Substitutions in a nanobody designed against a Streptomyces DUF5133 protein

The target was a DUF5133 domain-containing protein from Streptomyces.

Target sequence: MLLPDANTVDRLLRHYRTQERSVLARPCDLSVRRRFEDTAYTLCVLMGERTAHEAVRAAERYVAQGPPAPTEALGGLAGS

Starting nanobody, numbered sequentially along the chain: EVQLVESGGGLVQPGGSLTLSCAASGFTVSTDLMAWYRQAPGKKRELVAAIDSSGLIIYMDSVKGRFTISRDNAKNSVYLQMNSLRAEDTAVYYCARASRKRLGLLSWGQGTLVTVSS

The predicted pose of the binder on its target:
């Protein structure tokens, strides 16, 4: 399993959102932008997603609900 | 070609310490996400620690405060200092690298066995 535990994902997501706010506050600061891009890359890798948007949504779901249901129960448990 | 070679595993008593090393070639460790994973018998491989290009460090909760990941860019190597070892830390430890160019693709080393037993 490549995914870290939910607490670790939550901390990374919070770090990502802090960096996002920093970019919005200082859009011309290259060091701020580079840090944000590095955090986005790390989030993508750990969540197994190709874009930051998808990685953020996956991270939010993971923190809120915990790890995905086991494969055998995927259709039955996720029917809601 | 990318290669990751782990070393430093062995048999250690509970409460003991080990330092794992991962020597990398074919890429620069400072530009990619580097991680340590472990796999105990009968269990799935799990993330232990990671360090990214910006120096952000991540630990799984059960090792936080006991393990330290570090990177030596001059030696193109990554380390895992393991302290206060417990029986549940017994596993094969793998160094992993995530390519910045091909997201979601990990390169793995062969692993190094750590056994914590009295």
């Amino acid at each position: 399993m490549l995914l870290p535990d939910a607490n670790t994902v939550d901390r990374l997501l919070r770090h990502y959102r802090t960096q996002e706010r920093s970019v919005l506050a200082r859009p011309c600061d290259l060091s701020v932008r580079r840090r944000f891009e590095d955090t986005a890359y790390t989030l993508c890798v750990l969540m197994g997603e190709r874009t930051a948007h998808e990685a953020v949504r996956a991270a939010e779901r993971y923190v809120a609900q915990g790890p995905p249901a086991p494969t055998e129960a995927l259709g039955g448990l996720a029917g809601s | 070609e990318v290669q990751l070679v782990e070393s430093g595993g062995g048999l250690v008593q509970p409460g003991g310490s080990l330092t794992l090393s991962c020597a990398a070639s074919g890429f620069t460790v400072s530009t990619d996400l580097m991680a340590w994973y472990r796999q105990a018998p009968g269990k799935k491989r799990e993330l232990v620690a990671a360090i990214d290009s910006s120096g952000l460090i991540i630990y799984m909760d059960s090792v936080k405060g006991r393990f330290t990941i570090s990177r030596d860019n001059a030696k193109n190597s990554v380390y895992l200092q393991m302290n206060s070892l417990r029986a549940e830390d017994t596993a094969v430890y793998y160094c992993a690298r995530a390519s910045r160019k091909r997201l979601g693709l990990l390169s793995w080393g062969q692993g190094t066995l750590v056994t914590v037993s009295s």

Every structure and outcome described here came from a model's prediction, and none from an experiment.

The first mutant carried I58V in the nanobody's CDR2. The starting design had no reliable placement on the target, so Ile58 had no known partners. The mutant's predicted grip was about as tight as before, and the parent sequence was kept. Removing a methyl group left the placement unresolved.

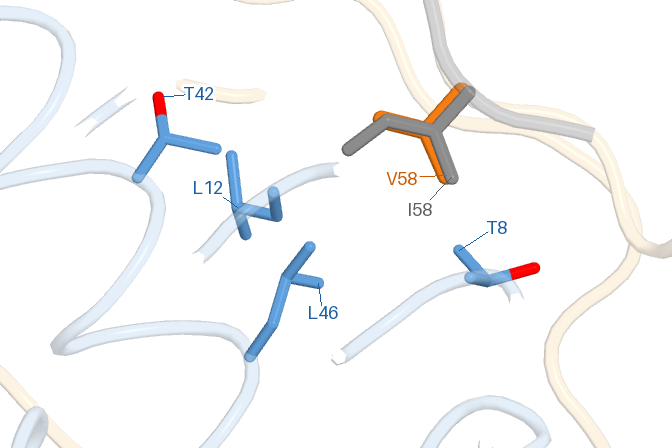
I58V near target Thr8, Leu12, Thr42 and Leu46, with the old side chain gray, the new one orange and target residues blue. Dashes in these pictures mark polar contacts in a single prediction; some don't hold up in repeat predictions, and the text doesn't count them.

Next came A98M in CDR3, where the alanine's contacts were likewise unknown. Binding was expected to be weaker than the parent sequence's, so Ala98 stayed. Methionine may have needed more room than was available, but there was no dependable structure to check this against.

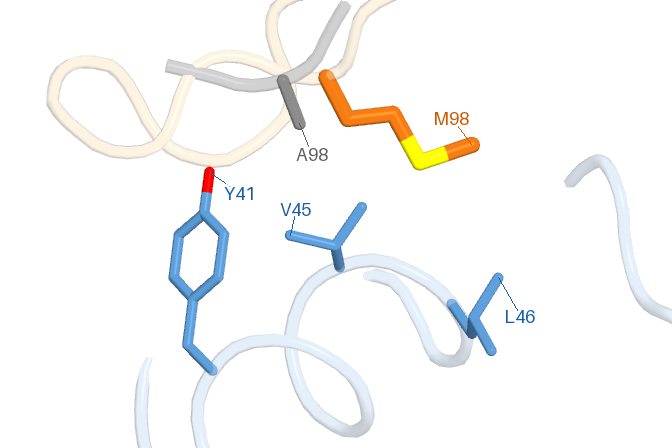
A98M with target Tyr41, Val45 and Leu46.

L33W replaced a CDR1 leucine, also without assignable partners, with tryptophan. On this prediction, the substitution made binding weaker, and it was dropped. The mutant's position on the target remained uncertain, so contacts could not explain the loss.

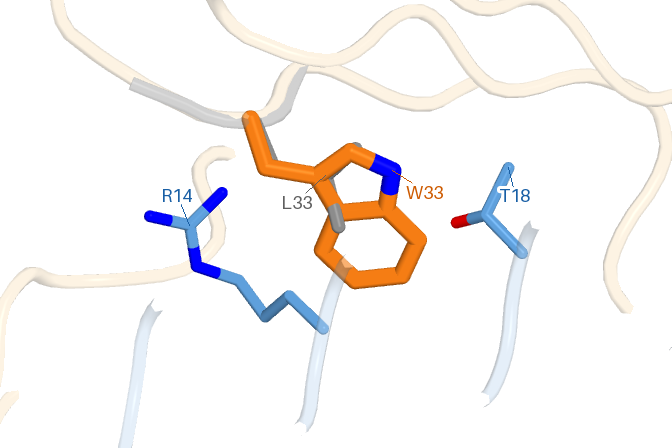
L33W with target Arg14 and Thr18, the old binder laid onto the new pose.

D52N turned a CDR2 aspartate, whose contacts were undetermined, into its neutral amide. With D52N in place, predicted binding rose sharply, and the mutant became the parent sequence. The nanobody now had a well-defined placement, with Asn52 hydrogen-bonded to target Thr42. Asparagine is about the size of aspartate but can donate hydrogen bonds as well as accept them. Removing a negative charge near target Asp38 may also have relieved repulsion.

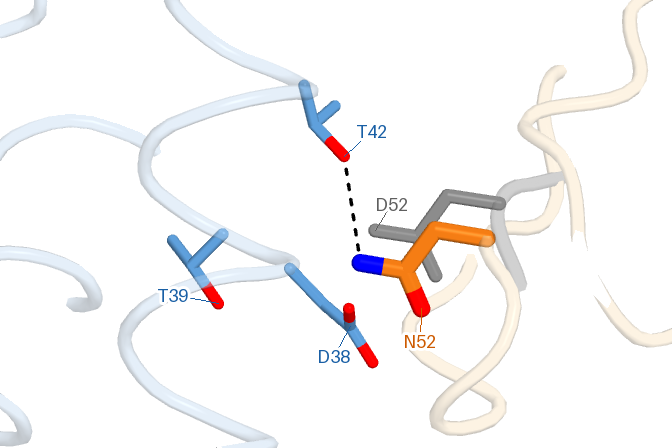
D52N with target Asp38, Thr39 and Thr42.

I58S put a small polar residue in place of Ile58, which now rested against target Leu12. The prediction made it a loser for binding, and it was set aside. Ser58 only grazed target Thr8 and Leu12. The lost hydrophobic packing probably outweighed a new hydrogen bond from the backbone of binder Arg100 to target Tyr41.

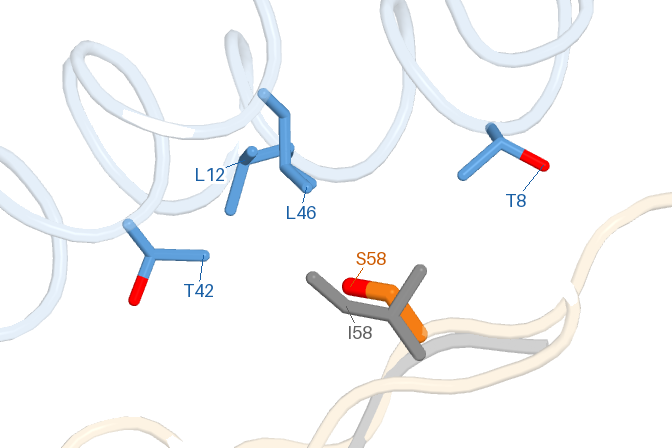
I58S with target Thr8, Leu12, Thr42 and Leu46.

I58L exchanged the same isoleucine, lying against target Leu12, for its isomer. This mutant was predicted to be affinity-enhancing and became the parent sequence. Leu58 touched the same target leucine, so the contacts alone did not explain the gain. Branching one carbon farther from the backbone may have given a better fit.

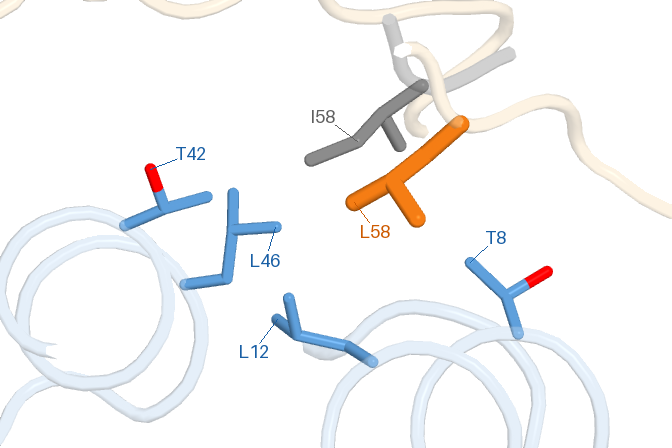
I58L with target Thr8, Leu12, Thr42 and Leu46.

L56F introduced an aromatic ring in CDR2, where Leu56 leaned on target His15. The mutant's modelled grip was tighter than before, and the substitution was carried forward. Phe56 reached both Leu12 and His15 of the target, suggesting that a broad ring covered this helix face better. Elsewhere, binder Leu58 met target Thr8, binder Trp108 met target Met1, and the backbones of binder Arg45 and target Leu2 formed a hydrogen bond.

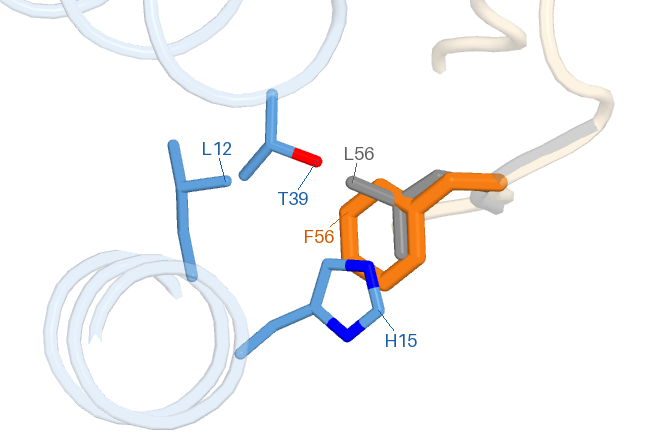
L56F with target Leu12, His15 and Thr39.

The next mutant combined N52Y/L58Y/Y59L/S99W. In CDR2, Asn52 had hydrogen-bonded to target Thr42, Leu58 had touched target Thr8 and Leu12, and the Tyr59 backbone had bonded to target Thr8 and Arg11. In CDR3, the Ser99 backbone had bonded to target Tyr41. Binding was expected to be far weaker than the parent sequence's, and the set was discarded. The nanobody could no longer be placed reliably. Three new aromatic side chains may have crowded the interface, but no single substitution could be blamed.

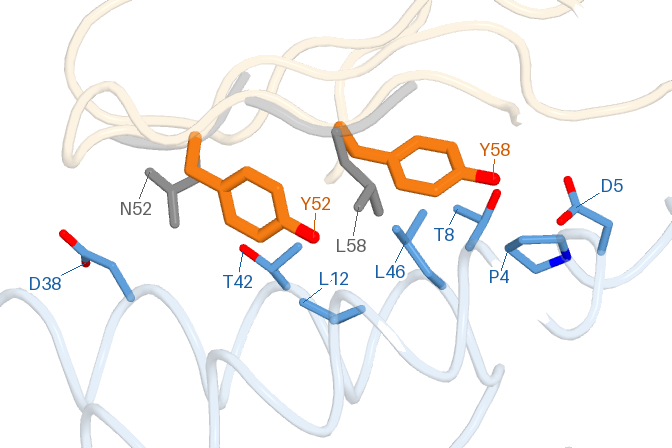
N52Y/L58Y laid onto the earlier design's pose, with target residues including Thr8, Leu12, Asp38 and Thr42.

S53A/F56Y/L103G/G104T also spanned both loops. In CDR2, Ser53 had hydrogen-bonded to target Asp38, and Phe56 had covered target Leu12 and His15. In CDR3, Leu103 had lain against target Tyr41 and Arg50, while Gly104 had no consistent partner. On this prediction, the combination made binding stronger, and all four substitutions entered the parent sequence.

Ala53 only brushed target Asp38, and Tyr56 kept the phenylalanine's partners. The Gly103 backbone hydrogen-bonded to target Tyr41, and Thr104 settled against target Cys44 and Val45. Binder Arg100 gained packing and a hydrogen bond with target Glu37, and binder Lys64 reached target Arg11, while framework Tyr37, Lys44 and Arg45 lost interactions with target Met1 or Leu2. A better-seated CDR3 was one plausible reason for the gain, though the credit belonged to the set as a whole.

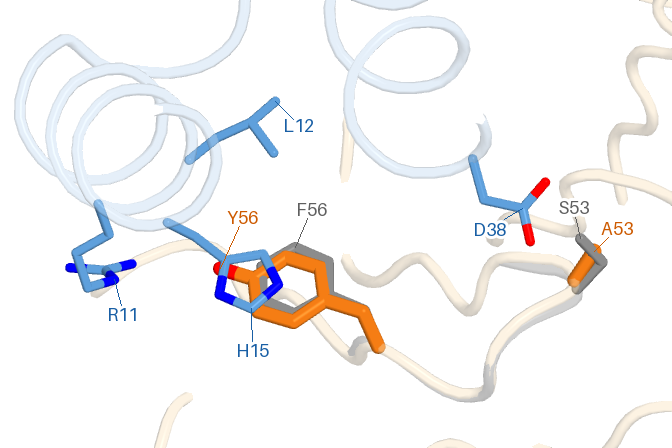
S53A/F56Y with target Arg11, Leu12, His15 and Asp38.

Y56W enlarged the ring that lay across target Leu12 and His15. With Y56W in place, computed binding stayed about level, so Tyr56 remained. Trp56 kept that packing and added a hydrogen bond to target His15, but binder Tyr59 lost its backbone bond to target Thr8, and binder Lys64 came off target Arg11. These changes may have cancelled out.

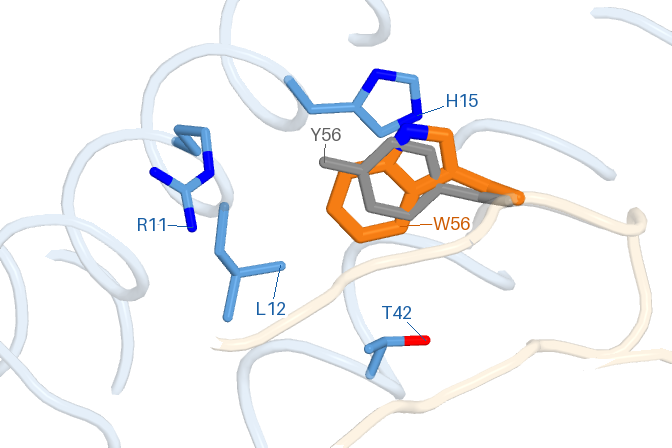
Y56W with target Arg11, Leu12, His15 and Thr42.

L106P placed proline late in CDR3, where Leu106 sat against target Val45. The prediction made it a heavy loser for binding, and it was rejected. The nanobody shifted, leaving Pro106 against target Met1. Binder Arg100 lost target Glu37 and binder Lys64 lost target Arg11, although new hydrogen bonds joined binder Ala98 to target Tyr41 and binder Arg102 to target Arg50. Proline restricts the backbone and lacks an amide hydrogen, so it probably distorted the loop besides removing a hydrophobic contact.

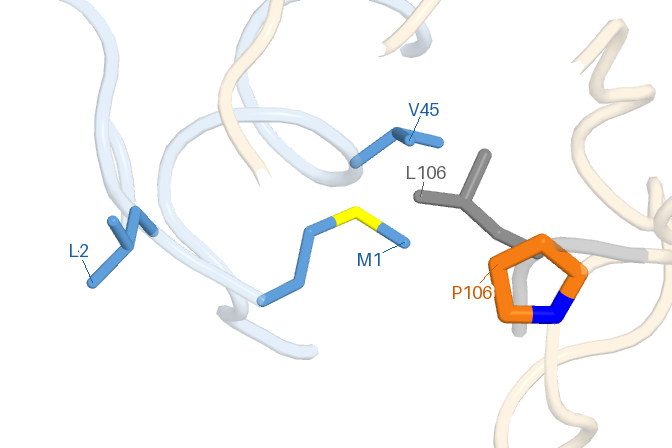
L106P with target Met1, Leu2 and Val45.

T104F replaced the CDR3 threonine that touched target Cys44 and Val45. The mutant was predicted to be roughly affinity-preserving, and the parent sequence stood. Phe104 kept those partners and also reached target Tyr41 and Arg50, while binder Leu47 lost contact with target Leu46. The site apparently had room for a ring, but the extra packing brought no net benefit.

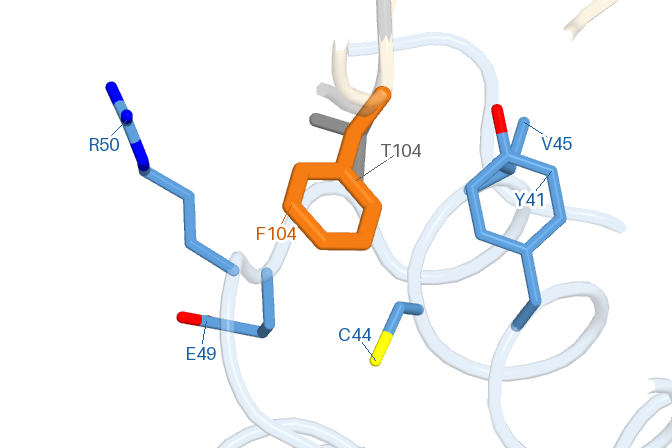
T104F with target Tyr41, Cys44, Val45, Glu49 and Arg50.

S54P altered a CDR2 serine that nestled against target Arg35 and Asp38 and hydrogen-bonded to that aspartate through both side chain and backbone. The mutant's predicted grip was looser than before, so Ser54 stayed. Pro54 preserved the packing but not the hydrogen bonds. That likely explained the loss, since proline has neither a hydroxyl nor a backbone NH to offer a carboxylate.

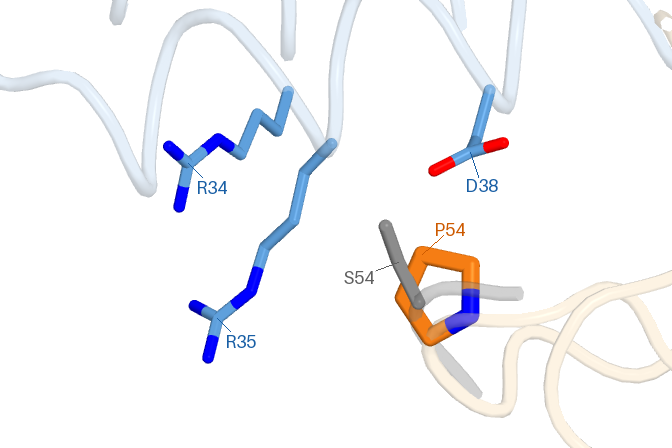
S54P with target Arg34, Arg35 and Asp38.

T104D put an acid where Thr104 contacted target Cys44 and Val45. Binding was expected to be weaker than the parent sequence's, and the threonine was retained. Asp104 formed a salt bridge with target Arg50 but gave up the packing that threonine and phenylalanine had shared. The ion pair probably could not repay that loss and the cost of drawing a charge partly out of water.

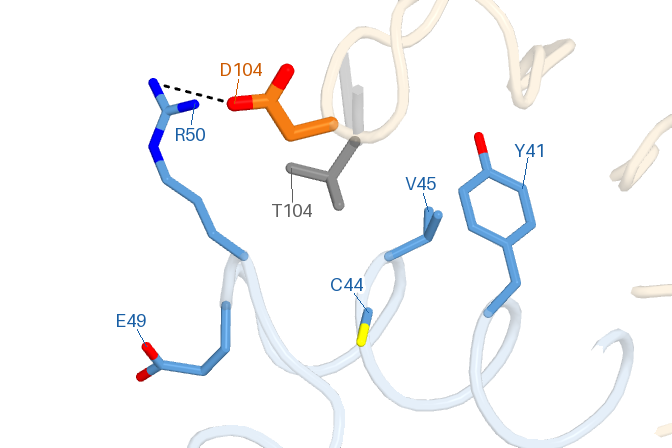
T104D with target Tyr41, Cys44, Val45, Glu49 and Arg50.

R100K swapped one positive CDR3 residue for another. Arg100 had formed a salt bridge with target Asp38 and lain along target Glu37 and Tyr41, bonding to the glutamate's backbone and, through its own backbone, to the tyrosine. On this prediction, R100K made binding little different, and Arg100 was kept. Lys100 held the salt bridge and the Tyr41 interactions but let go of Glu37, and binder Lys64 left target Arg11. The lost contacts therefore seemed dispensable.

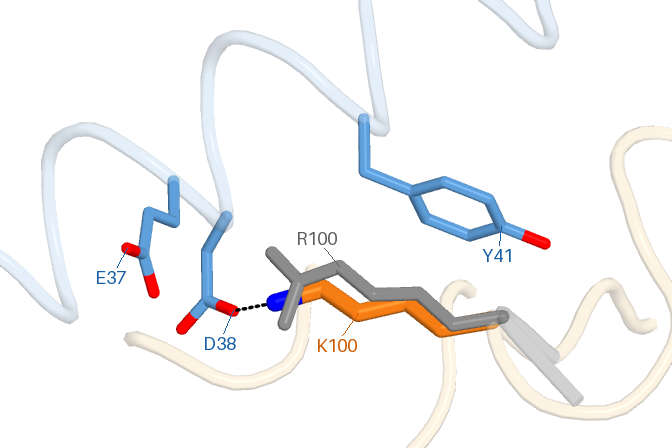
R100K with target Glu37, Asp38 and Tyr41.

A53H enlarged the CDR2 alanine that lay just within reach of target Asp38. With A53H in place, predicted binding fell, and the substitution was not kept. His53 pressed against that aspartate and hydrogen-bonded to it, while binder Lys64 lost target Arg11. The contacts did not explain the decline, since the same loss had been tolerated in Y56W and R100K.

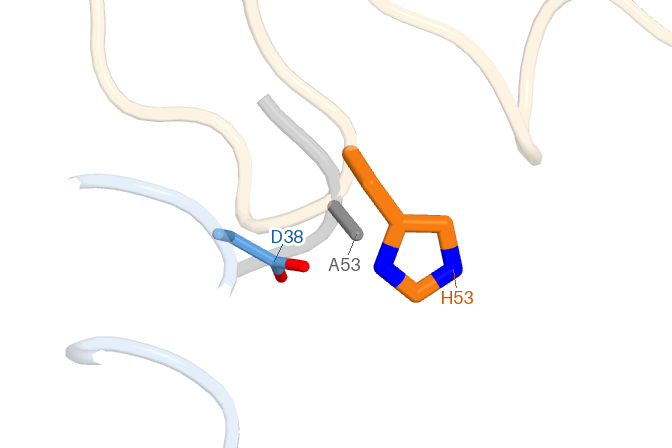
A53H with target Asp38.

S54A/Y56L/S99I/R100A changed CDR2 and CDR3 together. Ser54 had engaged target Arg35 and Asp38, and Tyr56 had covered target Leu12 and His15. The Ser99 backbone had bonded to target Tyr41, and Arg100 had held target Glu37, Asp38 and Tyr41. The prediction made this mutant a loser for binding by a wide margin, and the parent sequence was unchanged.

Ala54 kept its packing and backbone bond but had no hydroxyl for target Asp38, and Ala100 retained only target Tyr41. Leu56 no longer reached target Leu12, and Ile99 merely skimmed target Tyr41 and Val45. Binder Ala98 also left target Val45, and binder Gly103 lost its bond to target Tyr41. Polar and hydrophobic losses probably added up, though their shares could not be separated.

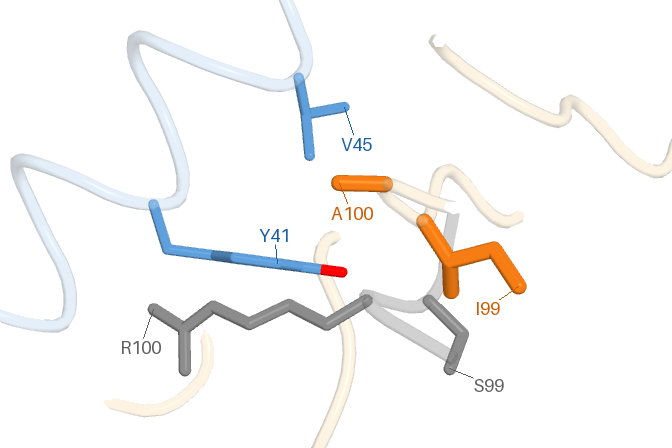
S99I/R100A with target Tyr41 and Val45, the old binder laid onto the new pose.

The best design overall carried D52N/S53A/L56Y/I58L/L103G/G104T. It was predicted to bind far better than the starting nanobody, through a confidently modelled interface.

Final sequence: EVQLVESGGGLVQPGGSLTLSCAASGFTVSTDLMAWYRQAPGKKRELVAAINASGYILYMDSVKGRFTISRDNAKNSVYLQMNSLRAEDTAVYYCARASRKRGTLLSWGQGTLVTVSS

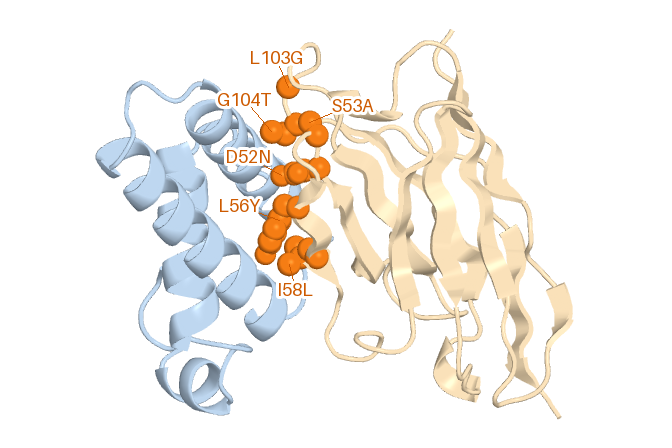
The final complex, with the target pale blue, the binder pale orange and side chains that differ from the start as orange spheres.

In the binder's CDR2, the predictions favored neutral asparagine over aspartate at 52, facing target Thr42, and serine at 54, donating hydrogen bonds to target Asp38. They also favored hydrophobic cover for target Thr8, Leu12 and His15, supplied by leucine at 58 and an aromatic ring at 56, where tyrosine and tryptophan served about equally.

In CDR3, they favored arginine or lysine at 100, opposite target Asp38, and a loop whose backbone could hydrogen-bond to target Tyr41 at 99, 100 and 103. Target Val45 was best met by leucine at 106 and an uncharged residue, threonine or phenylalanine, at 104. Framework Tyr37, Arg45 and Trp108 also contacted target Leu2, but their importance was untested.

The predictions disfavored proline at binder positions 54 and 106, aspartate at 104, serine at 58, histidine at 53 and several bulky additions at once. Larger residues at 33 and 98 also fared worse, though only tried before the placement was reliable. A new hydrogen bond or salt bridge was no guarantee of better predicted binding, especially when existing packing was lost along the way.